User: The target is translation initiation factor IF-1 from a Candidatus Parcubacteria bacterium.

Target sequence: MSNQDKEGKIILNGIVIESLPDTHFRVQLEDGAVLLAYMSGKMKYNRIRIYVGDKVEIELDSYGGKPKLIRRK

Starting nanobody, numbered sequentially along the chain: QVQLQESGGGLVQAGGSLRLSCAASGRTFNLLAMGWFRQAPGKEREFVAAVLWSGRSTYNADSVKGRFTISRDNAKNTVSLQMNSLKPEDTAVYYCAAILVSPSPSSYKFYWGQGTQVTVSS

Predicted structure:
């Protein structure tokens, strides 16, 4: 069984301000910065629905890439 | 494209304090956040603290909450970590990190410093 990724990750808080095709969302962080994030595979598998105004957590992996929306709060 | 220079590490007794600093230089146009990670011998690198660069929002790992304070100086692209009430388990190499987003907000990249050793003796 694979262990957790050993590189650091950061989890940021934001609010969804726009829903976009293909489970992408514009998310405004607490200080106003806006990220384009995509819904995690786990959330898609669990059929989680995300709406404008929802508070969410965004994961940034140290390997870079696209910001990932990992949790609705 | 971004260079990070850490300073402030060293040896301190338990209960003591240290202040780390990190300056970013180079192409910092799209700086999203700066922060600190640490790696103790035989352990995984872990998040410590970060601050968003367009505002004042800060984030701290539970293990350091209430003891460590991250702050920044936007004029100098510098982040500092005030470490109080240090414990032996805080012993680690501390790495400064800078997170930049591309001109499109669809991607990001981490840049790392070389690390600075913090050793807390009991």
């Amino acid at each position: 069984m694979s262990n957790q990724d050993k590189e650091g990750k950061i989890i940021l808080n934001g609010i969804v301000i726009e829903s976009l095709p293909d489970t992408h969302f514009r998310v405004q962080l607490e200080d106003g910065a806006v990220l384009l994030a995509y819904m995690s595979g786990k959330m898609k598998y669990n059929r989680i629905r995300i709406y404008v105004g929802d508070k969410v957590e965004i994961e940034l992996d140290s390997y870079g890439g696209k910001p990932k929306l990992i949790r609705r709060k | 494209q971004v260079q990070l220079q850490e300073s402030g590490g060293g040896l301190v007794q338990a209960g003591g304090s240290l202040r780390l600093s990190c300056a970013a230089s180079g192409r910092t146009f799209n700086l999203l956040a700066m922060g600190w990670f640490r790696q103790a011998p035989g352990k995984e690198r872990e998040f410590v603290a970060a601050v968003l660069w367009s505002g004042r929002s800060t984030y701290n790992a539970d293990s350091v909450k209430g003891r460590f304070t991250i702050s920044r100086d936007n004029a100098k692209n510098t982040v500092s970590l005030q470490m109080n009430s240090l414990k032996p388990e805080d012993t680690a190499v501390y790495y400064c990190a800078a997170i930049l987003v591309s001109p499109s907000p669809s991607s990001y990249k981490f840049y790392w410093g070389q690390g600075t050793q913090v050793t807390v003796s009991s």

Advisor: Every structure and outcome here is a prediction, and none rests on a binding measurement.

User: What happens with tyrosine in place of the nanobody's Leu52, and tryptophan in place of both Ile99 and Ser106?

Advisor: The mutant ranks far worse than the start and has no reliable pose. Leu52 in CDR2 originally touches target Leu12, Leu29 and Asp31, while Ile99 and Ser106 in CDR3 meet target Leu60 and Leu36. The bulky rings may not fit.

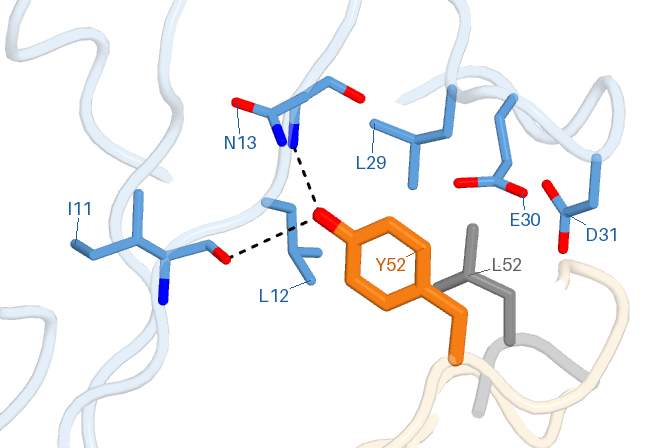
Tyrosine replaces Leu52 near target Leu12, Leu29 and Asp31, with the old side chain gray, the new orange and target residues blue. Throughout, dashed lines are the polar contacts of just the one model drawn; the text follows the consensus of the predictions, so the two can differ.

User: How about asparagine in place of Ser107, serine in place of Tyr108 and glutamine in place of Phe110?

Advisor: These CDR3 swaps rank far worse, with no dependable placement. Ser107 only grazes target Gly65, but Tyr108 lies along the target's Gly64 to Pro67 loop, and both rings cover target Leu60. Polar replacements probably sacrifice too much packing.

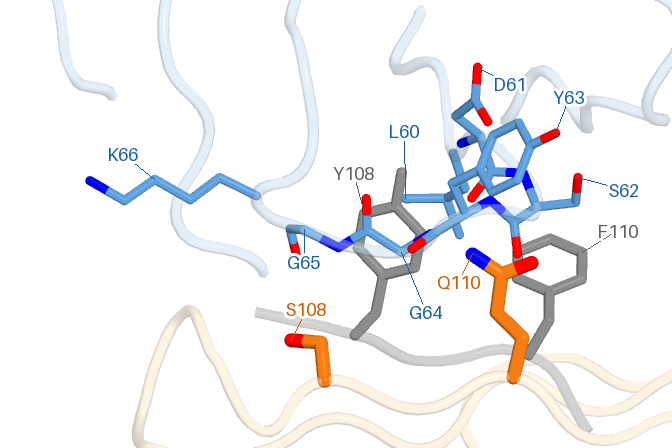
Serine replaces Tyr108 and glutamine replaces Phe110 near target Leu60 to Lys66.

User: And leucine in place of Trp53, asparagine in place of Ser57 and phenylalanine in place of Tyr108?

Advisor: Predicted binding is weaker. Positions 53 and 57 keep their contacts with target Asp31 and Glu30. Phe108 retains the ring's packing but loses the hydrogen bonds to the backbone of target Asp61 and Gly65, a plausible though unisolated cause.

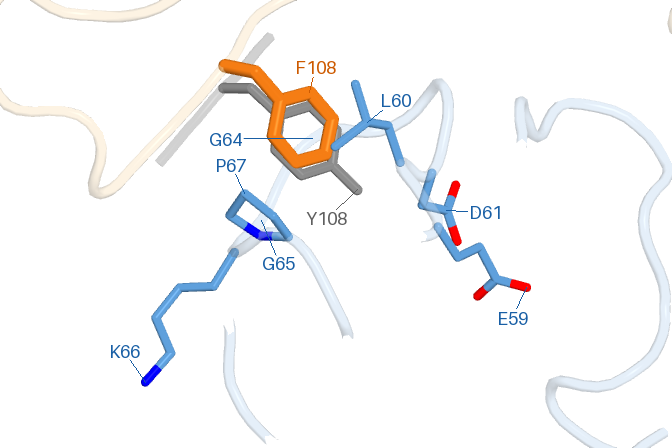
Phenylalanine replaces Tyr108 beside target Leu60, Asp61 and Gly64 to Pro67.

User: What about tryptophan in place of Tyr59, threonine in place of Ser107 and glutamine in place of Tyr108?

Advisor: This mutant ranks far worse, and its pose is uncertain. Tyr59 in CDR2 normally rests on target Leu12 and hydrogen-bonds to the target's Asn13 backbone. Changing it along with Tyr108 may loosen both CDR2 and CDR3.

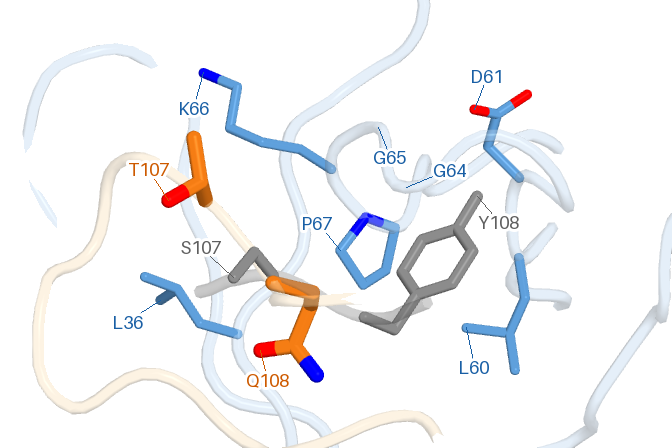
Glutamine replaces Tyr108 and threonine replaces Ser107 near target Leu36, Leu60 and Gly65.

User: Methionine in place of Leu32, in CDR1?

Advisor: It is predicted to bind far more weakly. Leu32 touches target Leu35, whereas methionine finds no lasting partner. Contacts with target Leu12, Leu60 and Gly65 also disappear, although Trp53 gains others. A flexible, unbranched chain may fill this hydrophobic spot poorly.

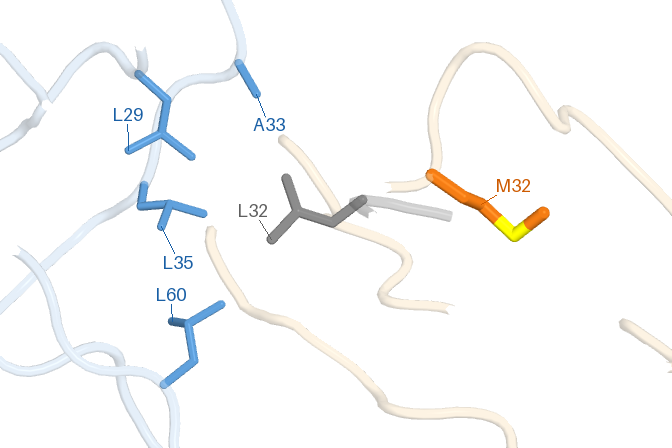
Methionine replaces Leu32 near target Leu29, Leu35 and Leu60.

User: Arginine in place of Trp53, in CDR2?

Advisor: That ranks better and becomes the running best. Tryptophan merely brushes target Asp31, while Arg53 makes a backbone hydrogen bond to it, though neighboring Ser54 gives one up. Positive charge may suit this acidic loop, but no salt bridge appears.

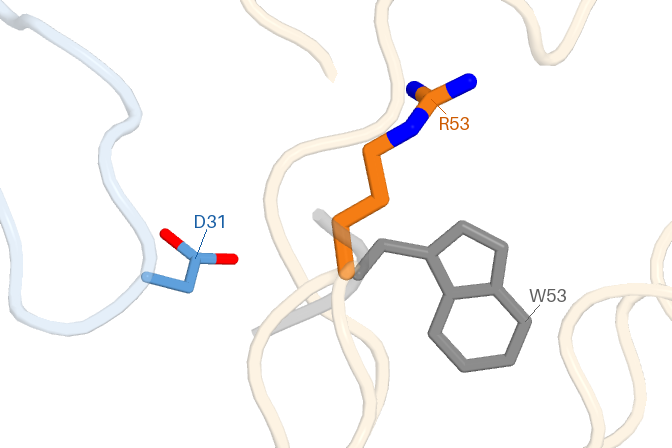
Arginine replaces Trp53 beside target Asp31.

User: What does leucine in place of Ala33 do?

Advisor: The mutant ranks far worse than the running best. This CDR1 alanine has no steady contact, and leucine reaches target Ile10. That gain doesn't explain the drop; perhaps the larger side chain crowds the nanobody's own loops.

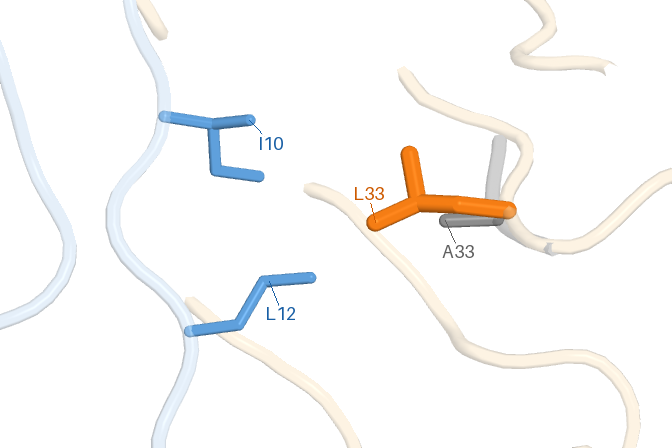
Leucine replaces Ala33 near target Ile10 and Leu12.

User: Lysine in place of Ser57, with glutamate in place of both Ile99 and Tyr108?

Advisor: Far weaker binding is predicted, with no trustworthy pose. Ser57 sits by target Glu30, where lysine looks compatible. But Ile99 touches target Ile10 and Leu60, and Tyr108 touches target Leu60 and Asp61, so glutamates would probably face hydrophobic surface and like charge.

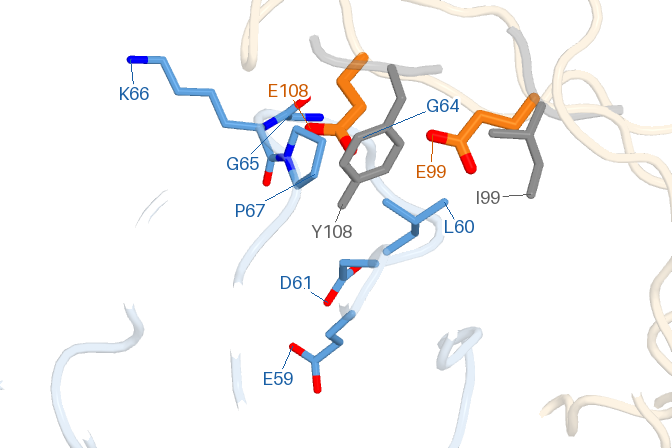
Glutamates replace Tyr108 and Ile99 near target Glu59, Leu60 and Asp61.

User: Alanine in place of Pro105 and threonine in place of Tyr108?

Advisor: The pair ranks better and is carried forward. Pro105 has no stable contact in the Arg53 design, whereas Ala105 touches target Leu35 and hydrogen-bonds, backbone to backbone, with target Leu36. Thr108 covers less than tyrosine but still holds target Leu60 and the Gly65 backbone. Alanine's backbone NH, which proline lacks, may help, though neither swap is tested alone.

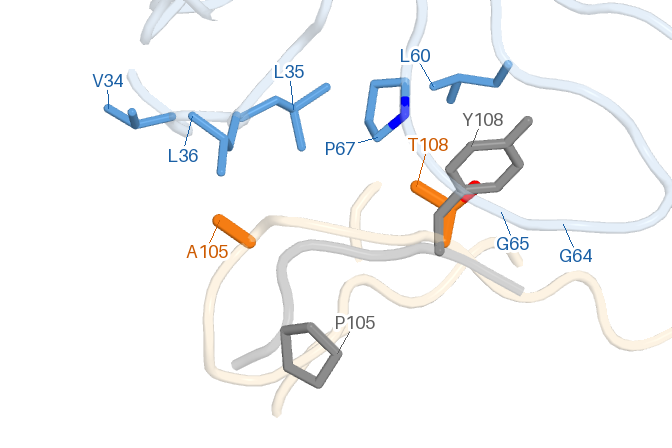
Threonine replaces Tyr108 and alanine replaces Pro105 near target Leu35, Leu36, Leu60 and Gly65.

User: Valine in place of Phe110?

Advisor: The prediction is weaker binding. The phenylalanine spans target Ile10, Leu60, Asp61 and Ser62, and valine keeps only Ser62. It seems too short to reach the hydrophobic pair.

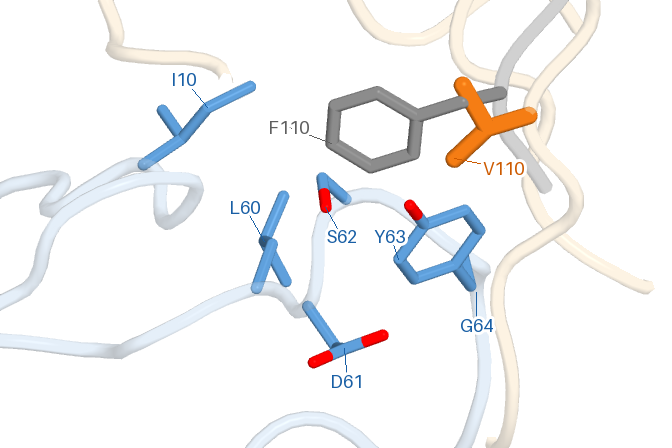
Valine replaces Phe110 near target Ile10, Leu60 and Ser62.

User: Valine in place of Leu32, leucine in place of Thr108 and histidine in place of Phe110?

Advisor: Together they rank far worse and yield no convincing pose. The original residues meet target Leu29, Leu35, Leu60 and Ile10. Histidine may be too polar for Phe110's site, but the cause can't be singled out.

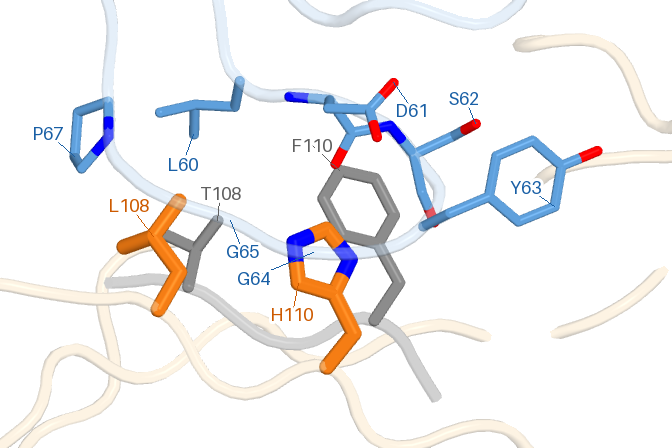
Histidine replaces Phe110 and leucine replaces Thr108 near target Leu60 to Gly65.

User: Phenylalanine in place of Tyr59 and alanine in place of Phe110?

Advisor: This one is expected to bind far more weakly. Phe59 still touches target Leu12 but, lacking a hydroxyl, loses the hydrogen bonds to target Asn13 and Glu30. Ala110 retains only target Ser62, and CDR2's backbone bonds to target Asp31 vanish. Both swaps could contribute.

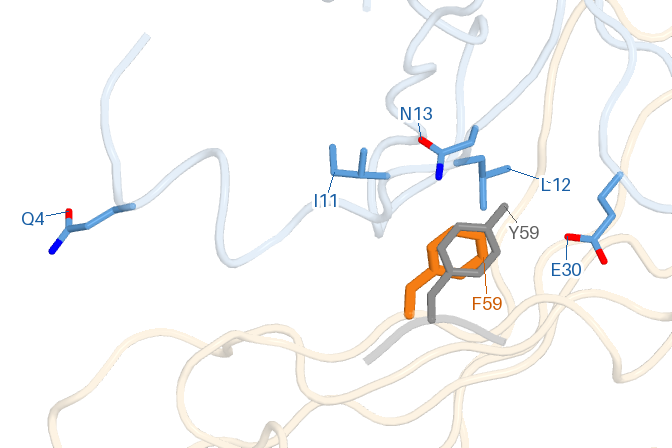
Phenylalanine replaces Tyr59 near target Leu12, Asn13 and Glu30.

User: Tryptophan in place of Leu32?

Advisor: It ranks far worse. The ring touches target Ala33 instead of Leu29 and Leu35. The framework gains contacts with target Ser62, but Leu52 leaves target Leu12 and Ile99 leaves target Ile10, suggesting that the bulk displaces the nanobody.

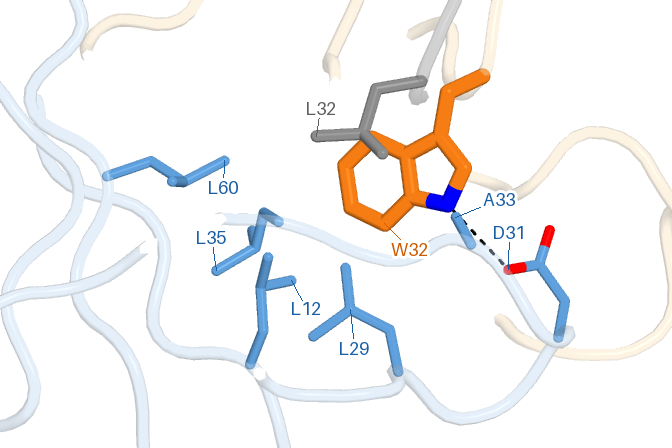
Tryptophan replaces Leu32 near target Leu29, Ala33 and Leu35.

User: Alanine in place of Leu52, aspartate in place of Ser57 and glycine in place of Tyr59?

Advisor: Predicted binding is much weaker. Ala52 hardly reaches target Leu12, and Gly59 loses tyrosine's contacts. Asp57 turns from target Glu30 to hydrogen-bond with target Asn13, and the nanobody's Arg56 forms a salt bridge with that glutamate. These gains apparently can't offset the lost packing and the lost backbone bonds to target Asp31.

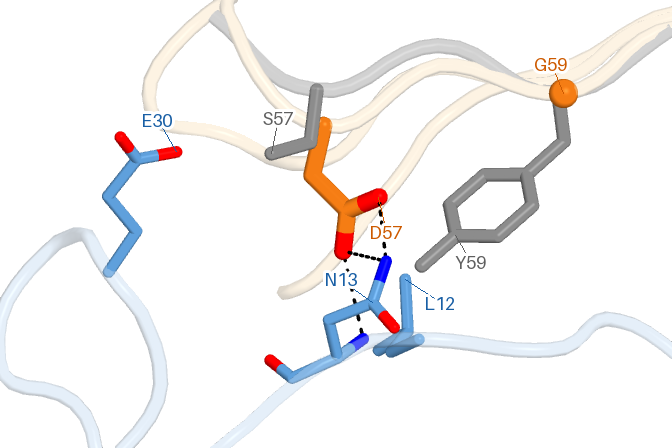
Aspartate replaces Ser57 and glycine replaces Tyr59 near target Leu12, Asn13 and Glu30.

User: Valine in place of Leu32, by itself?

Advisor: It ranks about level, so the running best keeps leucine. Valine only skims target Leu29, Leu35 and their neighbors, and the pose shifts. Ile99 and Val101 gain target Leu60 while Ala105 loses its backbone bond, changes that may cancel out.

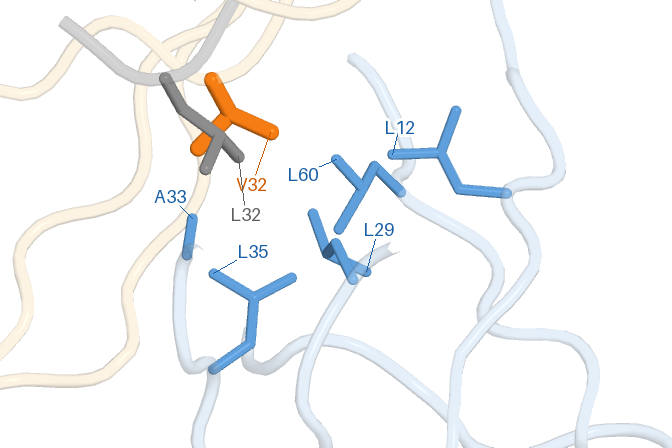
Valine replaces Leu32 near target Leu12, Leu29, Leu35 and Leu60.

User: Isoleucine in place of Leu100, leucine in place of Val101 and tyrosine in place of Thr108?

Advisor: Tighter binding is predicted, making this the running best. Position 100 still makes no steady contact, and 101 still meets target Leu35. The restored Tyr108 again covers target Gly64 to Pro67 and bonds to the target's Asp61 backbone. The framework gains contacts with target Asp5 and Ser62, while some hydrophobic contacts lapse elsewhere. Tyrosine may contribute, but it isn't isolated.

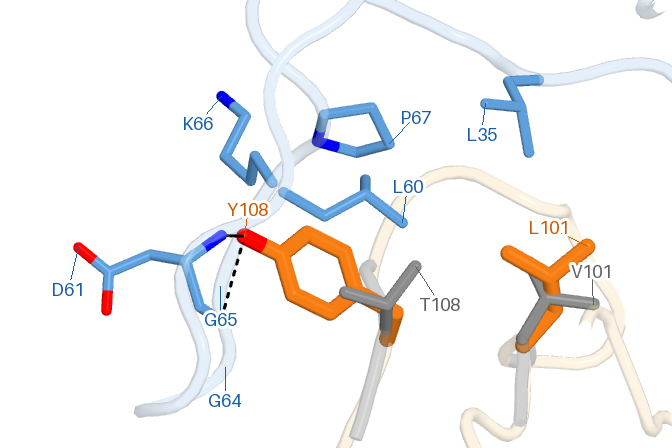
Tyrosine replaces Thr108 and leucine replaces Val101 near target Leu35, Leu60 and Gly64 to Pro67.

User: Phenylalanine in place of Leu32?

Advisor: The mutant ranks worse. The ring adds target Leu12, Leu29 and Ala33 to leucine's contact with target Leu35, yet framework Phe47 and Ala61 lose target Asp5. The extra bulk may alter how the nanobody sits.

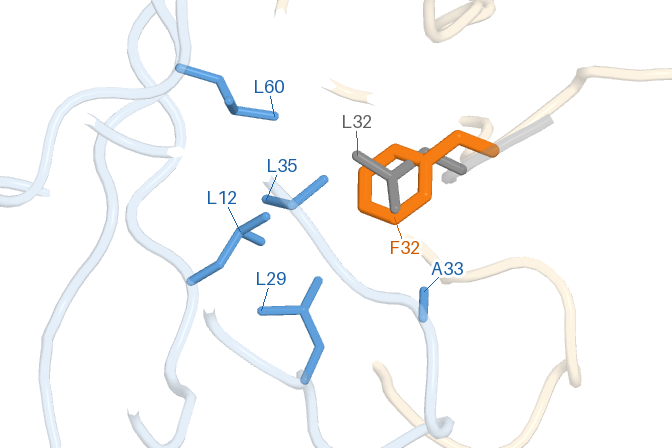
Phenylalanine replaces Leu32 near target Leu12, Leu29, Ala33 and Leu35.

User: Which design comes out best overall?

Advisor: The one carrying Arg53, Ile100, Leu101 and Ala105, with Tyr108 restored. It ranks far better than the start, and its interface is predicted with confidence.

Final sequence: QVQLQESGGGLVQAGGSLRLSCAASGRTFNLLAMGWFRQAPGKEREFVAAVLRSGRSTYNADSVKGRFTISRDNAKNTVSLQMNSLKPEDTAVYYCAAIILSPSASSYKFYWGQGTQVTVSS

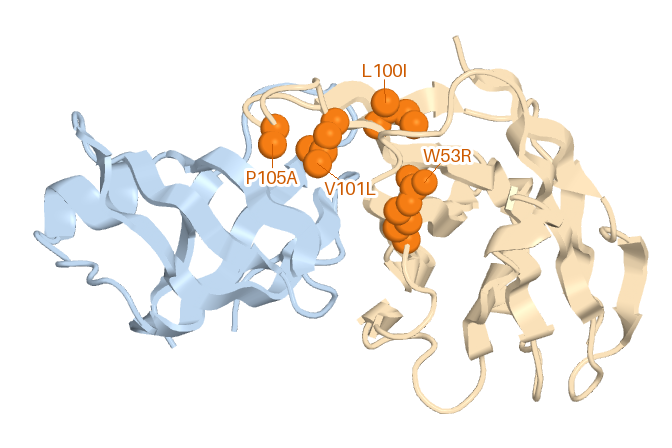
The final complex shows the target in pale blue, the nanobody in pale orange and the changed side chains as orange spheres.

User: What does this target want from a binder?

Advisor: The predictions favor hydrophobic cover for target Ile10, Leu35 and Leu60, edged by backbone hydrogen bonds. In CDR3, that means a large nonpolar ring at 110, aliphatic residues at 99 and 101, and alanine at 105 bonding to the target's Leu36 backbone. Tyr108 suits the target's glycine-rich loop, though threonine works alongside Ala105.

In CDR2, the favored design keeps Leu52 against target Leu29, Arg53 and Ser54 bonding to target Asp31, and Tyr59 bonding to target Asn13 and Glu30. CDR1 does best with leucine or valine at 32 and a small residue at 33.

The predictions disfavor methionine or rings at 32, leucine at 33, a smaller residue at 110, and combinations that put acids near target Leu60 or strip CDR2 of its large side chains. An added contact alone is no guarantee of a better rank.